The target was a DUF1059 domain-containing protein from Chloroflexota.

Target sequence: MVRFVRCNALLSLALDASGKGCRYVAKGDSDDDVLKDMSSHLESVHGVDPSGQKETILASTKTHGS

Starting nanobody, numbered sequentially: QVQLVETGGGSVQAGDSLTLSCAASERISSVFLEGWYRQVPGKEREPVAALSRYNGKTNYADSVEGRFTISRDNAKNTMYLRMSSLKPEDTAVYYCAAHALGSHHLVEAYWGQGTQVTVSS

Folding the sequences together gives this model.
Amino acid sequence: MVRFVRCNALLSLALDASGKGCRYVAKGDSDDDVLKDMSSHLESVHGVDPSGQKETILASTKTHGS
Amino acid sequence: QVQLVETGGGSVQAGDSLTLSCAASERISSVFLEGWYRQVPGKEREPVAALSRYNGKTNYADSVEGRFTISRDNAKNTMYLRMSSLKPEDTAVYYCAAHALGSHHLVEAYWGQGTQVTVSS
């Protein structure tokens, strides 16, 4: 099953490059894949240190049936 | 109950500059992302600017880019929004906001009460 987490579920205040609320979704077949995907996104787009967010990302990751 | 407090709002004319300040009612040691939002009565609150405490990365709404600058003075524990070339369309209540890492690895959001900015043509 696909595991996922939405950026705006973690950081409701985070903005994308156009200054809109961030709508990025990290996806993967495992929690490690989701963690890598979201960590890269948080650092590159928002300038957030992903090492401090690891447990939050994992705790917020959900299973998607589609 | 930590709250953010905005100051510096007021009435100005088009073309003027104004600087807003945001400080916490007590220290929040784990803030990692901060920003400014604004709301015109009857409309949804919209983002204006964001600033990372980790590496200083900024993001701005297209409507304010080039005119507004978000910044932080760590010694004063204060975030700022410097607004230049103000337009009547910038009239709104401005809110500061911040994310901090809370207990049990949860991200918390803190908001201010808002400060009015009015720009007359």

All structures and binding outcomes here were computed, and none was measured.

## Step 1: All three CDRs

For F32G+K57R+L101E, predicted binding was lower than for the parent, the best design so far. Glycine nearly erased the contacts of F32 with target L11, V48 and Q53. R57 gained hydrogen bonds to the backbone of target S44 and V45 but left H46 and G47, while E101 found no lasting partner. The missing ring was a plausible cause, though not an isolated one.

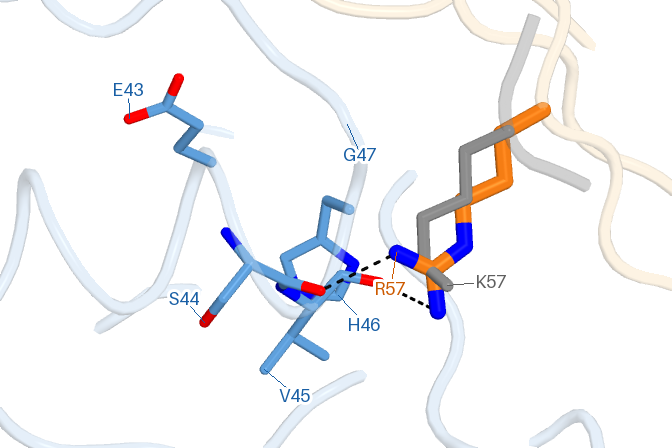
K57R beside target S44 to G47, with the old side chain gray, the new one orange and target residues blue. Only one of the repeated predictions is pictured each time, with dashes for its possible hydrogen bonds; the discussion ignores those that don't recur across predictions.

## Step 2: More polar side chains

Relative to the parent, F32Y+Y54R+L106D made a far poorer predicted binder. The mutations altered the ring against target L11, replaced the tyrosine against target D49 and put a charge near target T56. The complex could not be modelled reliably, leaving the cause open.

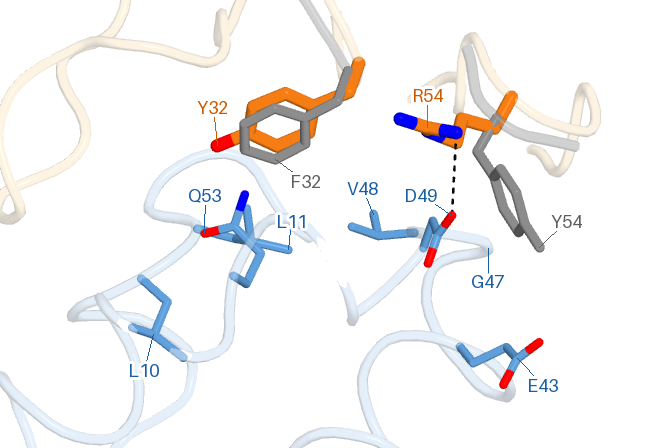
F32Y and Y54R near target L11, V48, D49 and Q53.

## Step 3: Neighbours in CDR3

H105F+L106Y+V107E was predicted to be a worse binder. In the parent, H105 hydrogen-bonded to target E55, L106 grazed T56 and V107 rested on L11. The variant had no dependable placement, although a carboxylate beside that leucine may have been costly.

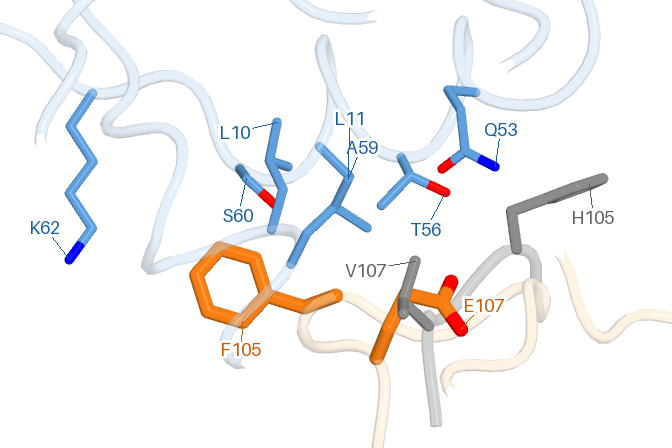
H105F and V107E laid onto the parent's pose, near target L11, Q53 and T56.

## Step 4: Positions 57, 98 and 99

With K57Q+A98L+H99T, predicted binding went down sharply. H99 had hydrogen-bonded to the backbone of target S12 and L13, and the shorter threonine may not have reached. Without a trustworthy pose, the bulkier L98 and the loss of K57 from target V45 to G47 also remained suspects.

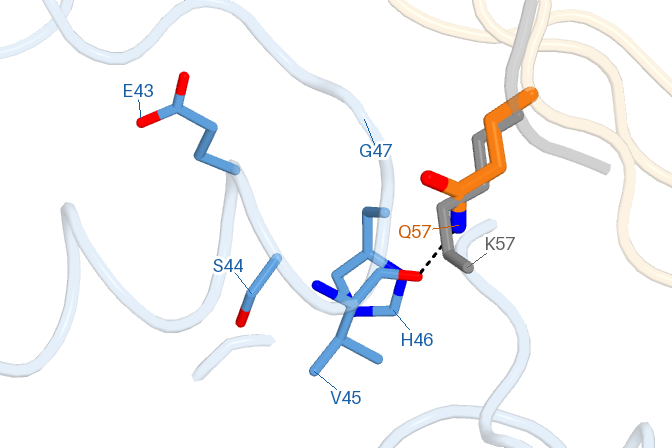
K57Q beside target V45, H46 and G47.

## Step 5: Side-chain sizes

As for L33W+Y54T+V107M, the nanobody ended up binding far worse in the prediction. L33 and V107 had lain against target A14 and L11, where larger residues might crowd, and threonine removed the ring beside target D49. No reliable complex emerged to test either idea.

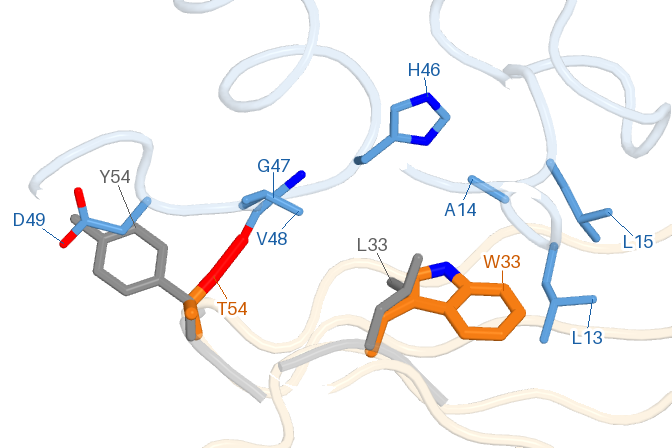
L33W and Y54T near target A14, V48 and D49.

## Step 6: Two rings and an arginine

For A50F+H105R+V107F, predicted binding was lower. Yet F50 added target L13 to its contact with L15, R105 formed a salt bridge with target E55, and F107 spread from target L11 to L10, Q53 and T56. Binder P47 lost target K20, but the contacts did not readily explain the decline.

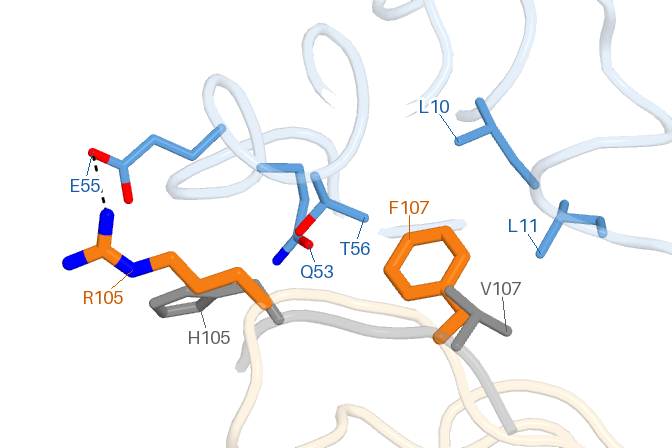
V107F and H105R with target L10, L11, E55 and T56.

## Step 7: Conservative exchanges in CDR2

Compared with the parent, Y54F+K57R gave a far poorer predicted binder. The original residues lay along target V45 to G47 and D49. Both replacements kept their chemical class, and the uncertain model offered no explanation.

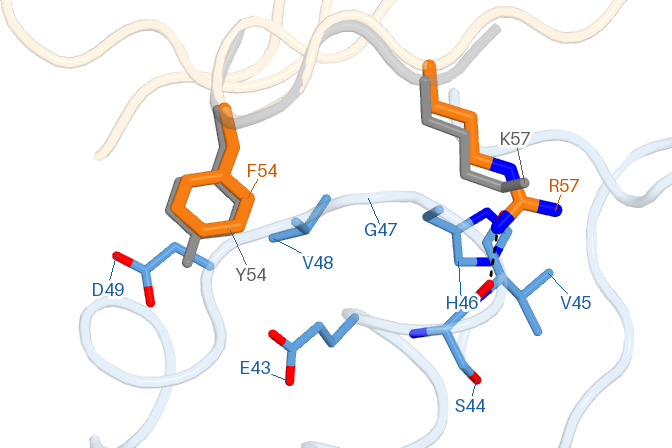
K57R and Y54F along target E43 to D49.

## Step 8: Positions 99, 101 and 107

H99I+L101T+V107Y was computed to be a much worse binder. Isoleucine could not reproduce the side-chain hydrogen bonds from H99 to the target backbone, and tyrosine added bulk near target L11. Either might have mattered, but the variant could not be placed with confidence.

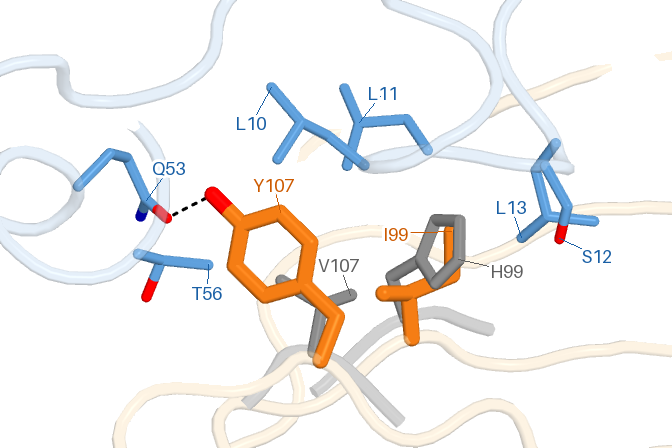
H99I and V107Y near target L11, S12 and L13.

## Step 9: Glycine and aspartate

With S52G+H99D, predicted binding went up, and this variant became the parent. D99 kept the histidine's contacts with target L11 and L13 and its bonds to the backbone of S12 and L13, adding a hydrogen bond to the S12 side chain. A carboxylate plausibly suited this loop by accepting bonds from both amides and a hydroxyl.

G52 gave up the serine's bond to target G47, and the backbone of binder Y54 bonded there instead. Neither mutation was tested alone.

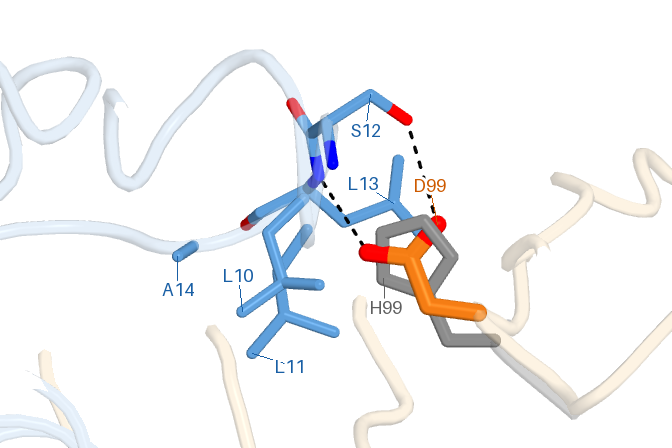
H99D against target L11, S12 and L13.

## Step 10: Serine and proline

As for G52S+T58P, the design ended up with far weaker predicted binding. S52 recovered its bond to target G47, while binder Y54 lost its own. Position 58 had no stable target contact before or after, so any harm from proline probably came through distortion of the binder's strand.

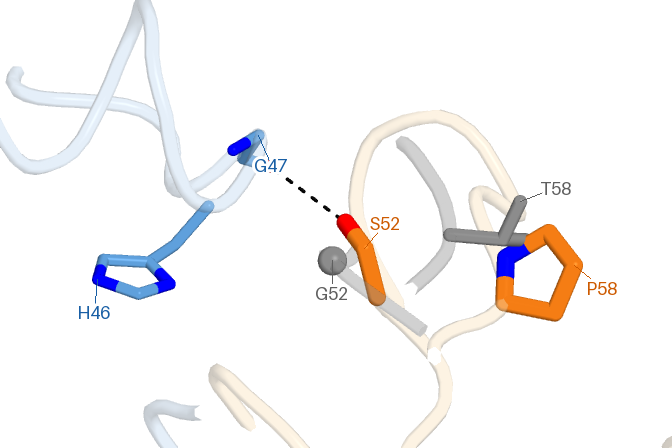
G52S and T58P with target H46 and G47.

## Step 11: Two alanines

For F32A+G52A, modelled binding was lower. A32 retained target V48 but lost L11 and Q53. A52 pressed on target G47, and the backbone bond from binder Y54 to that residue disappeared, suggesting that even a methyl group could disturb the fit.

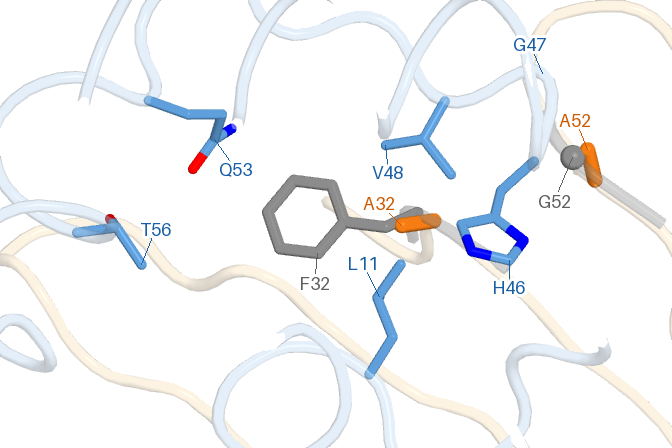
F32A and G52A near target L11, G47, V48 and Q53.

## Step 12: Positions 98 and 99

Relative to the parent, A98V+D99Y made a poorer predicted binder. Y99 still touched target L11 but lost the aspartate's hydrogen bonds to S12 and L13, and V98 made no persistent contact. A large ring appeared to be a poor substitute for a compact polar group.

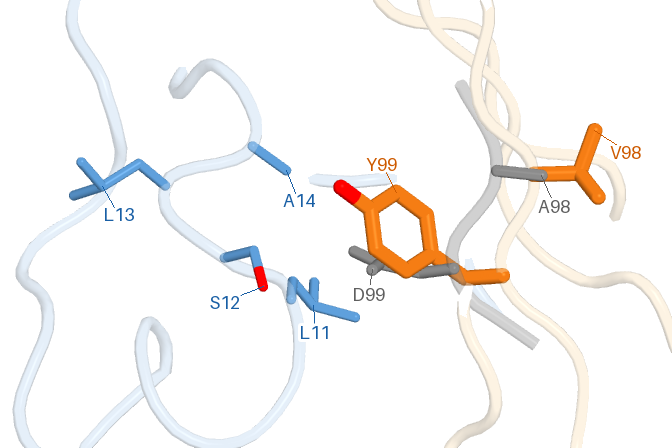
D99Y and A98V beside target L11 to A14.

## Step 13: Alanines and a glycine

F32A+G52A+L106G was predicted to be a worse binder. The alanines repeated their contacts from step 11, and G106 gave up the leucine's contact with target A59. Because the alanine pair had already fared worse, the glycine's share was unclear.

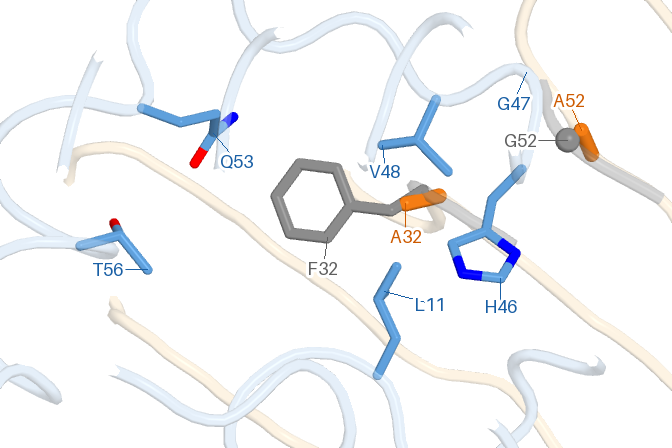
F32A and G52A with target L11, G47, V48 and Q53.

## Step 14: Asparagine and two prolines

With S30N+Y54P+S103P, predicted binding rose, and all three mutations were carried forward. P54 kept target D49 but shed the tyrosine's contacts with E43, V48 and P50, while the backbone bond to target G47 passed to binder N55. Neither N30 nor P103 steadily touched the target. The prolines may have stiffened their loops usefully, but contacts alone did not explain the gain.

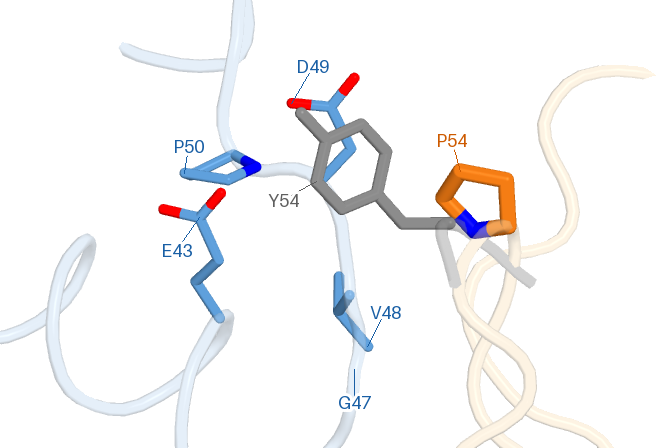
Y54P near target E43, G47, V48, D49 and P50.

## Step 15: Positions 54 and 100

As for P54F+A100S, the nanobody ended up with weaker predicted binding. F54 reached target E43 and V48 as well as D49, and took the G47 backbone bond back from binder N55. S100 stayed off the interface. Loop shape may therefore have mattered more than breadth of contact.

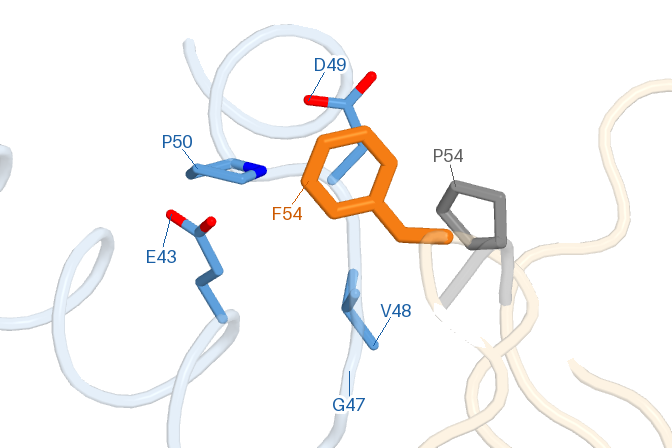
P54F beside target E43, G47, V48 and D49.

## Step 16: Positions 32 and 106

For F32A+L106G, computed binding was lower. A32 again lost target L11 and Q53, and G106 lost target A59. With binder G52 unchanged this time, the decline pointed to lost hydrophobic packing at one or both positions.

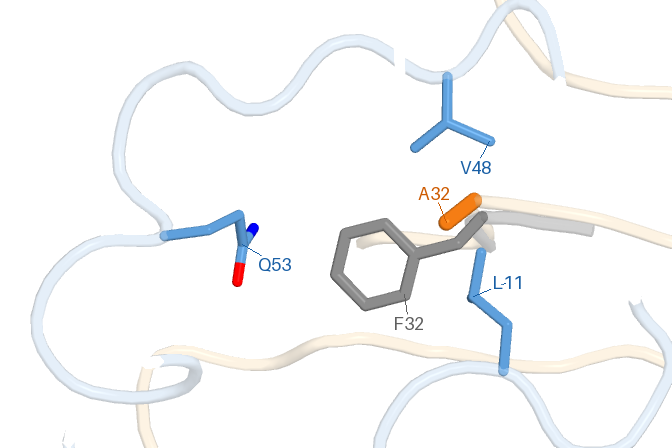
F32A facing target L11, V48 and Q53.

## The resulting design

The best design carried S30N+S52G+Y54P+H99D+S103P. It was predicted to bind far better than the starting nanobody, with moderate confidence in the modelled interface.

Final sequence: QVQLVETGGGSVQAGDSLTLSCAASERISNVFLEGWYRQVPGKEREPVAALGRPNGKTNYADSVEGRFTISRDNAKNTMYLRMSSLKPEDTAVYYCAADALGPHHLVEAYWGQGTQVTVSS

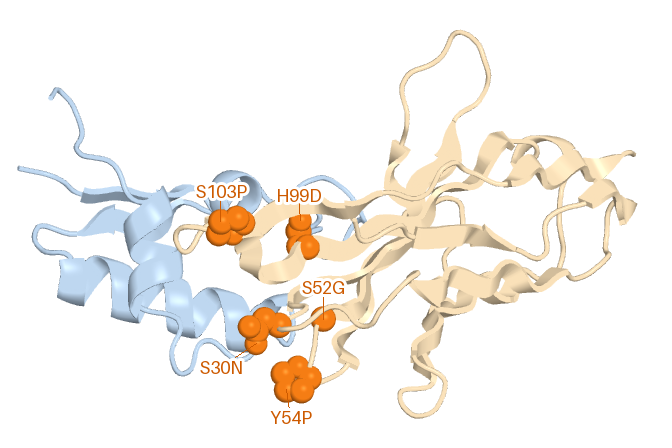
The final complex, with the target pale blue, the binder pale orange and mutated side chains as orange spheres.

The predictions favored hydrophobic cover for target L10 to L15. Binder F32, L33 and V107 met target L11; binder Y37, A97 and W111 met target L13; and binder P47 and A50 met target L15. Amid this packing, they favored a compact hydrogen-bond acceptor, D99, facing target S12 and the L13 backbone.

Around target G47 to D49, the preferred combination was glycine at binder position 52, proline at 54 and a backbone bond from N55, with K57 retained against target V45 and H46. Binder H105 and L106 rested on the target helix at E55 and A59.

The predictions disfavored designs that shrank F32, restored a side chain at 52, put proline at 58, placed threonine, isoleucine or tyrosine at 99, or replaced K57 or V107. Added bulk and extra contacts were no guarantee of improvement. Since mutations always came in groups, each preference for a single position remained an inference.